# A minibinder for a nickel uptake transmembrane region

Our target is the nickel uptake substrate-specific transmembrane region from Calycomorphotria hydatis.

Target sequence: MRFIQFLKPRIHKKFYPMTVSRLILLGVVLFCGCSKEEVYNIVPVSGQVLLADKPLANVTIRFSPLRQTDSPNSGPSSYGKTDAEGRFELKTARVNSVPGAVAGPHRITFDSVYDEENDLDHSPVPDDYRLGIEYTVPKEGTDKAVIQLEKN

Starting binder: PSPRVIEFYDVVERNLDEIENRPEMDPEEIRFIVNYVKSVFRFFYKKAESPEEKLELSLLYLTFKEIVYP

A model of the two together, with the target as the first chain:
């Protein structure tokens, strides 16, 4: 029972009563339609990923905005793929993607592939980084982000 | 719940938020997210120290999958 409580907030949001609120919702949509659109400060982000001072090549990375208690600044994640020299450029994870990422703190995660035939997890990074690392995107962006990973 | 289960719950919640907050879902991005959550699940499952911990991790992963692929 305690375990189910961790999932209740998400489930509860889906089951809000819709019938009585529909007339109010129509009025709110007509009046507050503009307030539903969120404007994110997307800034250019590029840099390099190193593992033990060597380029981490050909890895897809994801920058996921961290939620701030006082800020509506979550916004979209951004993706990049490192080249042979470990360099990357981010673009937002949207149909109409734009270069860059939301300014502010992020969690960086790395692409992982589970090999079911050999029961092996093909992670490009040491286990200490499997849950990701934190990185703060400057308000002006950066073309010199350095993501330095160490060997265990 | 164990610290490992709490951490995996956090992983599931964060990644569900990304899927639910997208106005349009690119299948490749969904696959990236699902593969990542599966990788973390398998990693924690192998490290789990009790049948209760394994069951709780599995329930989280199954719930994640049901939300993503109803």
């Amino acid at each position: 029972m305690r375990f189910i409580q961790f999932l209740k907030p998400r489930i509860h949001k889906k089951f809000y009563p819709m019938t009585v609120s529909r007339l109010i919702l129509l009025g709110v949509v007509l009046f507050c339609g503009c307030s539903k659109e969120e404007v994110y400060n997307i800034v250019p982000v590029s840099g390099q990923v190193l593992l033990a001072d060597k380029p981490l090549a050909n890895v897809t990375i994801r920058f996921s905005p961290l939620r701030q208690t006082d800020s509506p600044n979550s916004g979209p994640s951004s993706y990049g793929k490192t080249d042979a020299e470990g360099r990357f450029e981010l673009k937002t994870a949207r149909v109409n993607s734009v270069p860059g990422a939301v300014a502010g703190p992020h969690r960086i995660t790395f692409d992982s592939v589970y090999d079911e035939e050999n029961d092996l997890d093909h992670s490009p990074v040491p286990d200490d980084y499997r849950l990701g690392i934190e990185y703060t995107v400057p308000k002006e962006g950066t073309d010199k982000a350095v993501i330095q990973l160490e060997k265990n | 719940p164990s610290p490992r289960v709490i951490e995996f719950y956090d992983v599931v919640e964060r990644n569900l938020d990304e899927i639910e907050n997208r106005p349009e879902m690119d299948p490749e991005e969904i696959r990236f997210i699902v593969n990542y959550v599966k990788s973390v699940f398998r990693f924690f499952y192998k490290k789990a120290e009790s049948p209760e911990e394994k069951l709780e991790l599995s329930l989280l992963y199954l719930t994640f999958k049901e939300i993503v692929y109803p």

Nothing here has been tested at the bench: the structures and all effects on binding are a model's predictions.

## The binder's loop and first helix

We begin with R22K and F43Y. The binder's loop residue Arg22 grazes the target's Ser77, while Phe43, on its second helix, rests against target Asp127 and Arg130. The variant ranks about level with the starting design, which remains the parent, our best so far. Lys22 hydrogen-bonds to the backbone of target Gly75, and Tyr43 keeps the old packing. Both substitutions are conservative, which probably explains the tie.

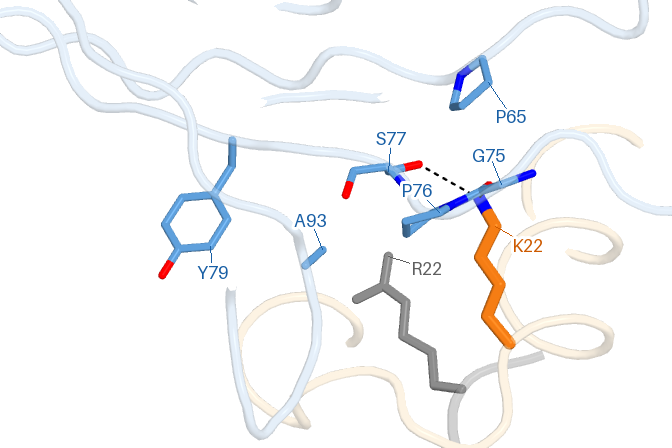
R22K near target Gly75 and Ser77, with the old side chain in gray, the new one in orange and target residues in blue. These views use one predicted model apiece and draw its polar contacts as dashes; a bond that most other predictions lack is treated as absent in the text.

Round two pairs R22E with D26A, replacing the same arginine and a loop aspartate that has no steady partner. This design ranks far higher and becomes the parent. Glu22 forms a salt bridge with the target's Arg94, and Ala26 packs against target Val95. An acid beside an arginine and a methyl group beside a valine both make chemical sense, though we cannot divide the credit.

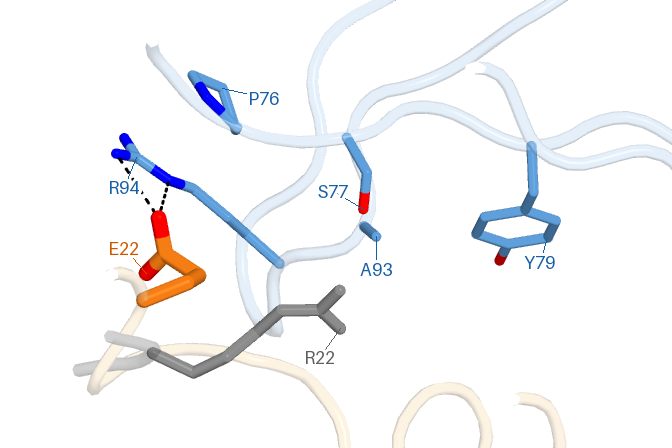
R22E, with target Ser77, Ala93 and Arg94.

Now take Y9Q and E22W. Tyr9, on the binder's first helix, lies against target Phe3, Phe6 and Leu7, and Glu22 holds its new salt bridge. The pair ranks far lower. The model cannot place this binder with confidence, so we have no new contacts to read. Giving up hydrophobic packing and a charge pair together may be too much.

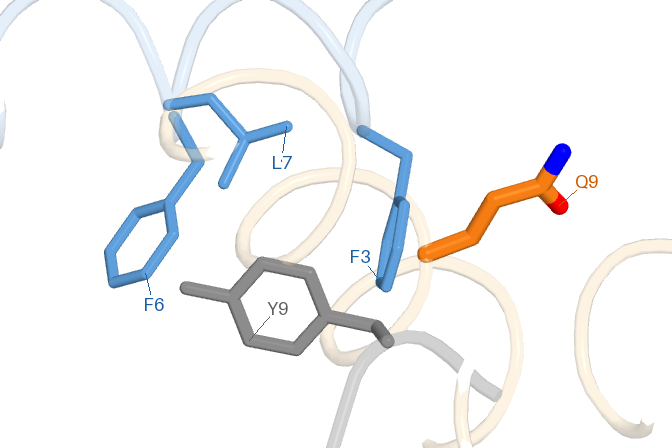
Y9Q laid onto the parent's pose, with target Phe3, Phe6 and Leu7.

## Along the second helix

Next come F44L and I67M. The binder's Phe44 packs against target Leu131, and Ile67, on the third helix, only brushes target Ile11. The result ranks lower, and the parent stays. Met67 does settle against Ile11, but Leu44 has no steady contact, and binder Ser39 loses its hydrogen bond to target Asp121. Perhaps leucine lacks the reach of the ring.

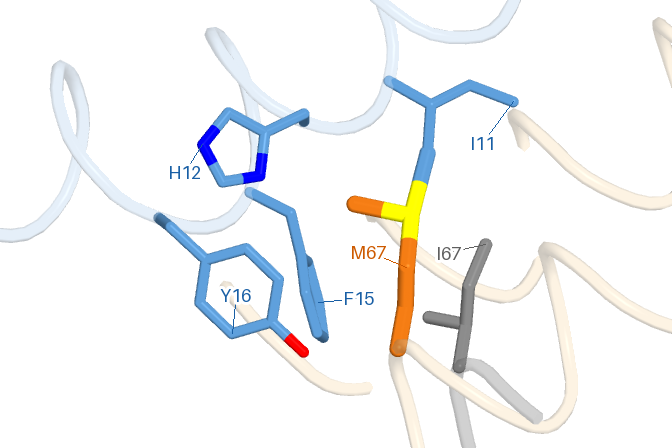
I67M, with target Ile11, His12 and Phe15.

Round five brings E20D and Y36Q. In the parent, Glu20 pairs with the target's Arg10, while Tyr36 lies on target Thr109 and hydrogen-bonds to the backbone of target Arg130. This one ranks far lower. Asp20 switches to target Lys14, and Gln36 hydrogen-bonds to target Arg62 and Thr109. Since a salt bridge survives at position 20, suspicion falls on the missing ring and its backbone bond.

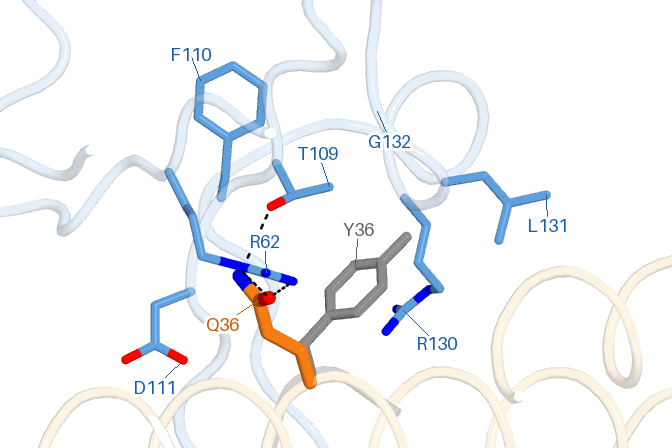
Y36Q, with target Arg62, Thr109 and Arg130.

What about E29Q with V40L? Both are on the binder's second helix, Glu29 against target Tyr79 and Ala93, and Val40 against target Leu131. The variant ranks higher, and we carry both forward. Gln29 keeps the same neighbours, while Leu40 extends its packing to target Arg130. A neutral amide may be easier to shield from water than an acid, and the longer leucine may fill more space; either could account for the gain.

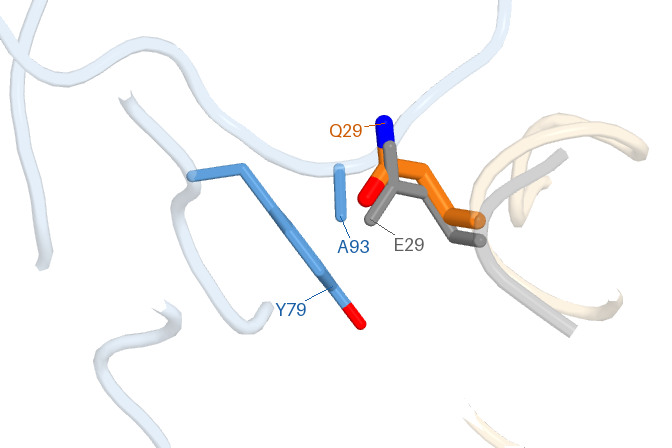
E29Q, with target Tyr79 and Ala93.

## Facing the target's arginines

Round seven tries E20Q and E56M. The binder's Glu20 is paired with target Arg10, and Glu56, on the third helix, touches target Phe3. The ranking hardly moves, so we keep the parent. Gln20 merely skims target Pro9, and Met56 finds no lasting partner. Apparently neither original contact is essential, although a new backbone hydrogen bond between binder Ala26 and target Ala93 may compensate.

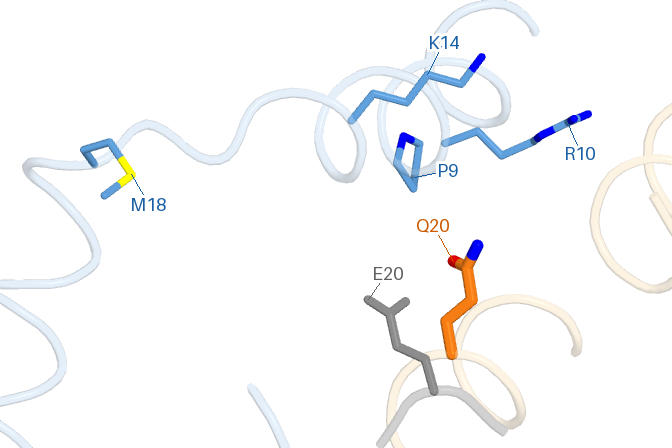
E20Q, with target Pro9, Arg10 and Lys14.

Then we have N15R and E22W. Asn15, on the binder's first helix, hydrogen-bonds to target Arg62, and Glu22 pairs with target Arg94. Together they rank far lower. Arg15 bonds to target Ser64 and Thr109 but puts a positive charge beside Arg62, which loses its salt bridge to binder Glu18. Trp22 lies against target Tyr40 and Pro76. The new contacts seem a poor exchange for the lost charge pairs.

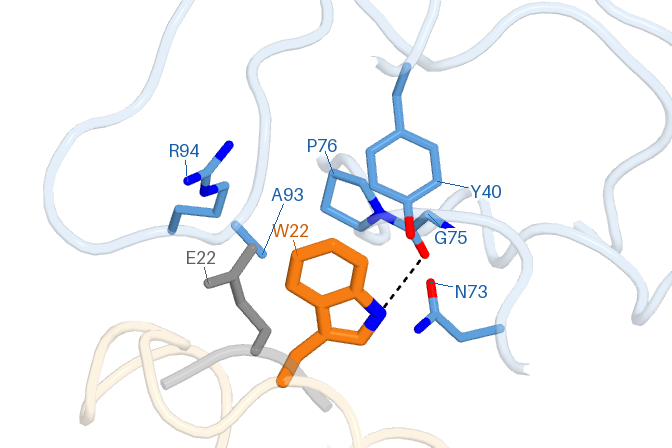
E22W, with target Tyr40, Pro76 and Arg94.

In round nine the substitutions are D17Q and L59F. The binder's Asp17 has a salt bridge to target Arg10, and Leu59, on the third helix, meets target Phe3. The design ranks about the same, leaving the parent in place. The pose shifts, Gln17 lightly touches target Ile4 and Arg67, and Phe59 has no stable contact. The contacts do not explain why these losses cost so little.

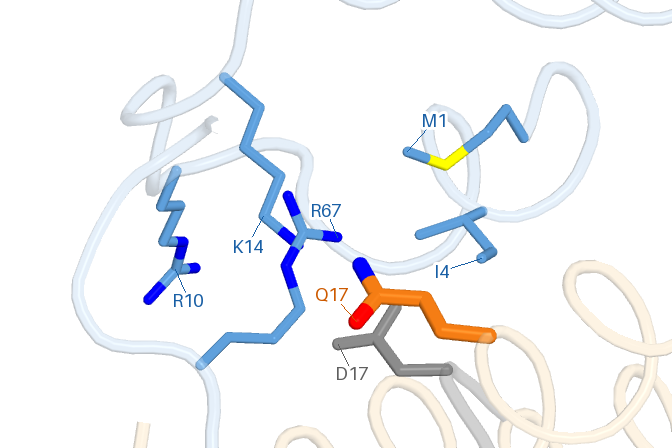
D17Q, with target Ile4, Arg10 and Arg67.

Consider N15W and S39R, which replace small polar residues: Asn15 bonds to target Arg62, and Ser39, on the second helix, to target Asp121 and Arg130. The variant ranks far lower. Again the pose moves. Trp15 packs on target Arg62 and Thr109, while Arg39 forms a salt bridge with target Asp111 and reaches target Phe110, Leu120 and Ser123. Bulky side chains probably crowd these sites, however attractive each new contact looks.

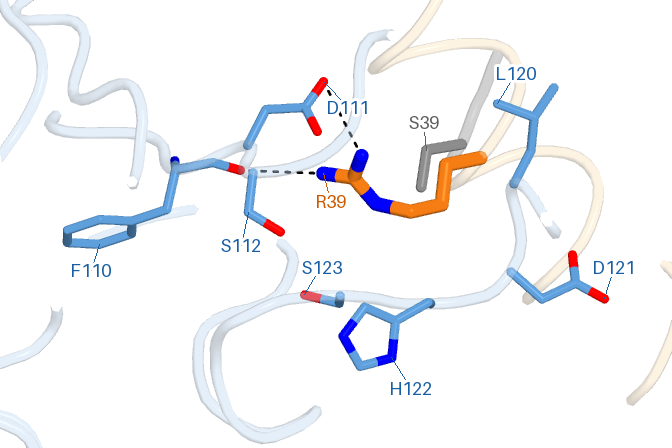
S39R, with target Phe110, Asp111, Leu120, Asp121 and Ser123.

## Around the edges of the interface

Round eleven combines M25I and R42Y. Met25, in the binder's loop, skims target Ala93, Arg94 and Val95, and Arg42, on the second helix, leans on target Tyr114. This pair ranks higher and gives us a new parent. Ile25 stays in light contact. Tyr42 packs against both Tyr114 and target Glu116, and hydrogen-bonds to the glutamate. Binder Ala26 also gains a backbone bond to target Ala93, and binder Glu28 a hydrogen bond to target Tyr79. The tyrosine's ring and hydroxyl may suit this edge, but the branched isoleucine could also be steadying the loop.

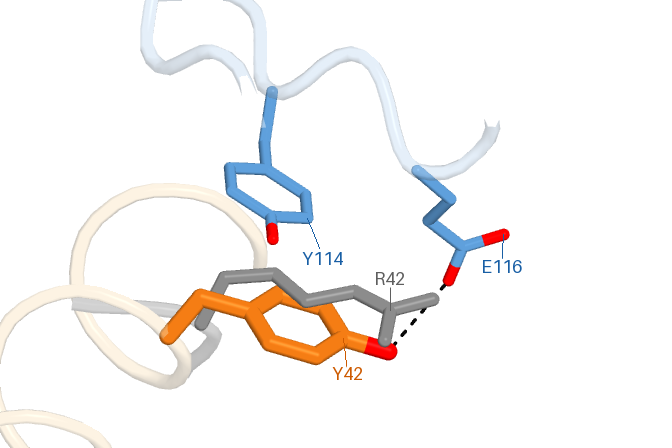
R42Y, with target Tyr114 and Glu116.

On that parent we try E20W and L55M. Glu20 now pairs with the target's Lys14, while Leu55, on the third helix, has no regular partner. The design ranks lower. Trp20 finds target Phe6, Met55 stays unengaged, and binder Glu28 and Leu40 lose contacts with target Tyr79 and Arg130, respectively. Glutamine at position 20 was tolerated earlier, so tryptophan's bulk is a likelier cause than the lost charge.

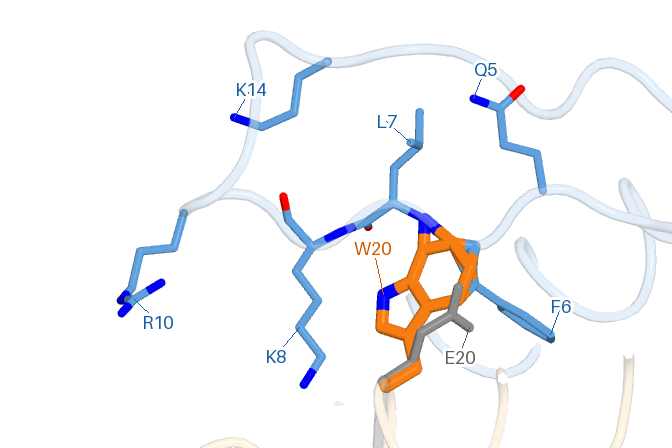
E20W, with target Phe6, Arg10 and Lys14.

Next are E18Q and E28D. Glu18, on the binder's first helix, has a salt bridge to target Arg62 and a hydrogen bond to target Ser77. Glu28, on the second, packs against and bonds to target Tyr79. The variant comes out lower in rank. Gln18 hydrogen-bonds to target Arg62 and Ser64, and the shorter Asp28 scarcely reaches Tyr79. Binder Glu22 leaves target Arg94 for Arg62, so neutralizing one acid may pull another out of place.

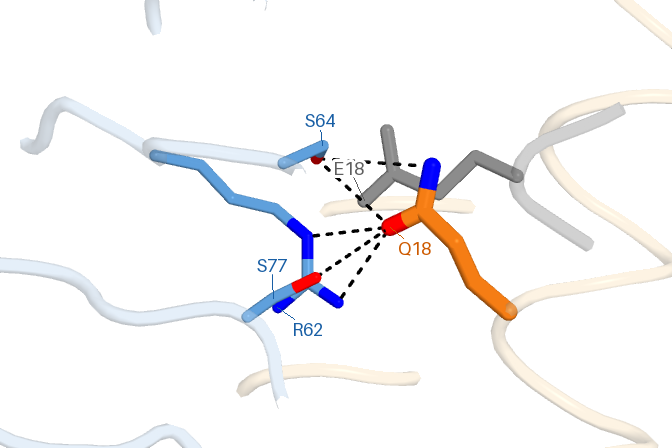
E18Q, with target Arg62, Ser64 and Ser77.

Round fourteen makes I6F and E22A. Ile6, on the binder's first helix, grazes target Phe3, and Glu22 is paired with target Arg94. Here the design ranks lower. Neither new side chain holds a contact. With so little at stake at position 6, the missing salt bridge is the simplest explanation.

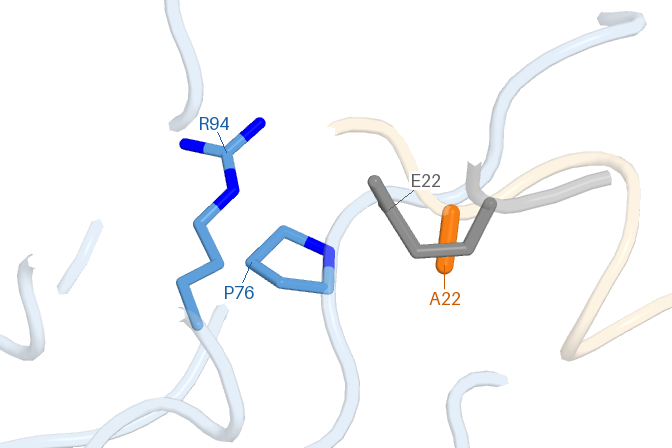
E22A, with target Pro76 and Arg94.

We turn to K38R and L60F. Lys38, on the binder's second helix, forms a salt bridge with target Glu116, and Leu60, on the third, packs against target Phe3. The parent ranks higher than this variant. Arg38 pairs with target Asp121 instead, binder Tyr42 loses its hydrogen bond to Glu116, and Phe60 has no steady contact. Keeping the same charge or hydrophobic character, it seems, need not keep the same partner.

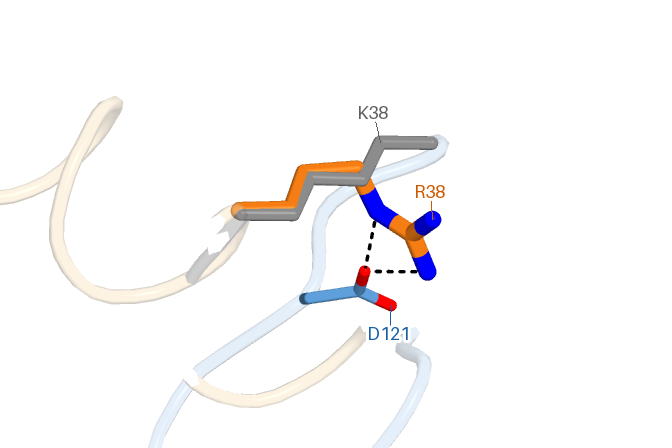
K38R beside target Asp121, with the old binder laid onto the new pose.

## The loop and its flanking helices

Round sixteen joins E22Q and Y36G. Glu22 pairs with target Arg94, and Tyr36 spans target Thr109 and the backbone of target Arg130. The design ranks far lower. Gln22 turns to target Pro76 and Ser77, Gly36 loses contact, and binder Asn15 and Glu18 give up their bonds to target Arg62. Glycine probably leaves a gap and may loosen the helix, on top of the charge lost from the loop.

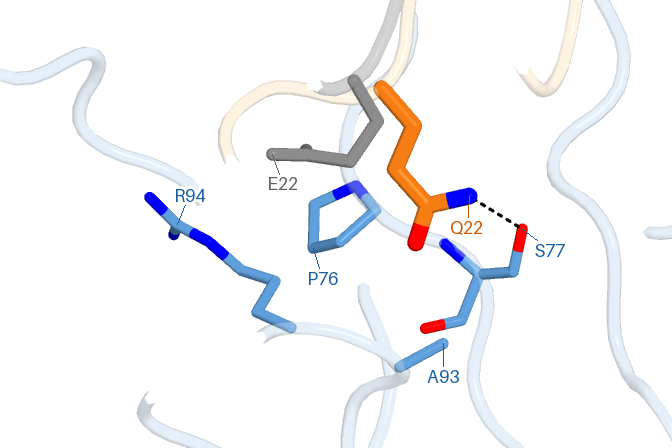
E22Q, with target Pro76, Ser77 and Arg94.

Now E7A and E18K, both on the binder's first helix. Glu7 lies against target Leu131, and Glu18 holds target Arg62 and Ser77. This combination ranks lower. Ala7 hardly reaches Leu131, Lys18 bonds to target Ser64, and binder Asn15 lets go of Arg62. As with glutamine at position 18, the likely cost is the lost charge pairing with that arginine.

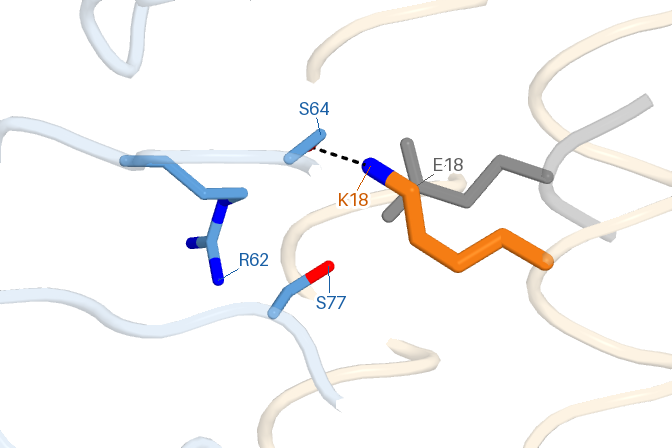
E18K, with target Arg62, Ser64 and Ser77.

Round eighteen uses D10N and Y36D. Asp10, on the binder's first helix, has no settled partner, while Tyr36 contacts target Thr109 and Arg130. The variant ranks far lower. Asn10 remains free, and Asp36 only brushes target Phe110 and Ser112. Glutamine, glycine and aspartate at position 36 have each accompanied a large drop, which points to the tyrosine even though it is never changed alone.

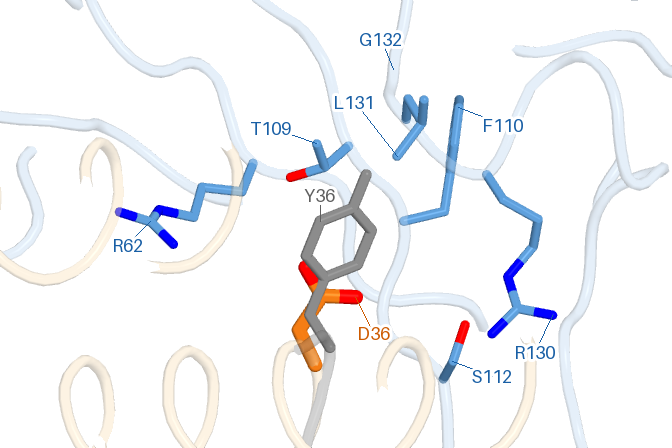
Y36D, with target Thr109, Phe110, Ser112 and Arg130.

Round nineteen pairs E22R with F43L. Glu22 has its salt bridge to target Arg94, and Phe43 rests on target Asp127 and Arg130. The design ranks lower. Arg22 bonds to the backbones of target Pro65 and Gly75, while Leu43 keeps the old neighbours. Reversing the charge near Arg94 is the likelier cause, though the smaller leucine may contribute.

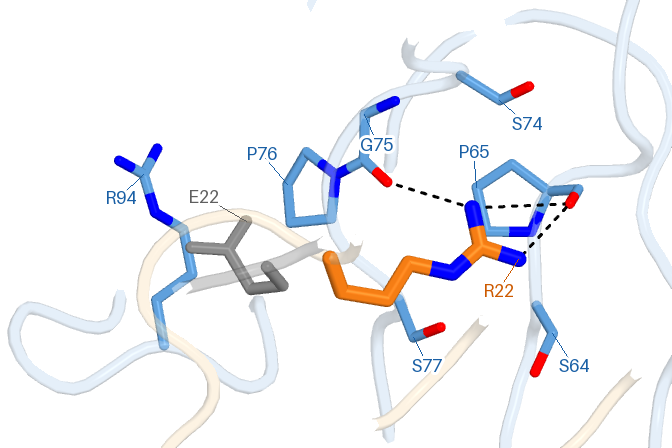
E22R, with target Pro65, Gly75 and Arg94.

## What this target wants

The best design is the parent from round eleven, carrying R22E, M25I, D26A, E29Q, V40L and R42Y. It ranks far higher than the start, and its predicted interface is confident.

Final binder: PSPRVIEFYDVVERNLDEIENEPEIAPEQIRFIVNYVKSLFYFFYKKAESPEEKLELSLLYLTFKEIVYP

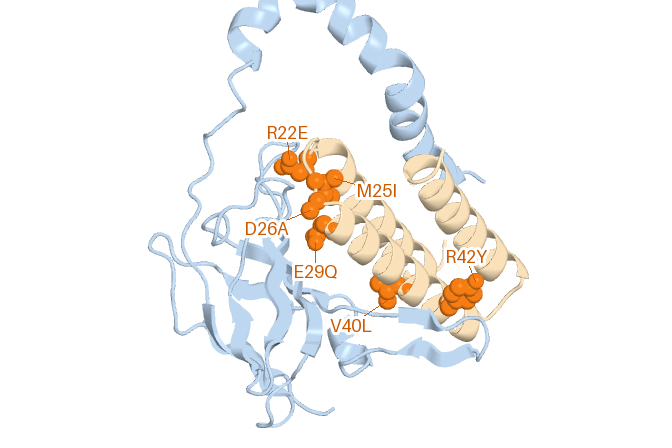
The final complex, with the target in pale blue, the binder in pale orange and side chains that differ from the start as orange spheres.

Because substitutions always come in pairs, each preference is an inference. The predictions favor acids facing the target's arginines: binder Glu22 at Arg94, and binder Glu18, with the small polar Asn15, at Arg62. The binder's acids at 17 and 20 look more dispensable.

On the binder's second helix, they favor Tyr36 above all, its ring against target Thr109 and its hydroxyl available to the backbone of target Arg130. Around it belong a small polar Ser39, hydrophobic Leu40 and Phe44 against target Leu131, an aromatic at 43, and Lys38 and Tyr42 toward target Glu116. The binder's Phe32 packs against target Thr60 and Arg62 but is never varied. Elsewhere they favor a small residue at 26, a neutral one at 29, and binder Tyr9 and Leu60 against the target's hydrophobic Leu7 and Phe3.

What the predictions disfavor is positive charge beside the target's Arg62, bulk at binder positions 15, 20, 22 and 39, and giving up the acids at 18 and 22 or the tyrosine at 36.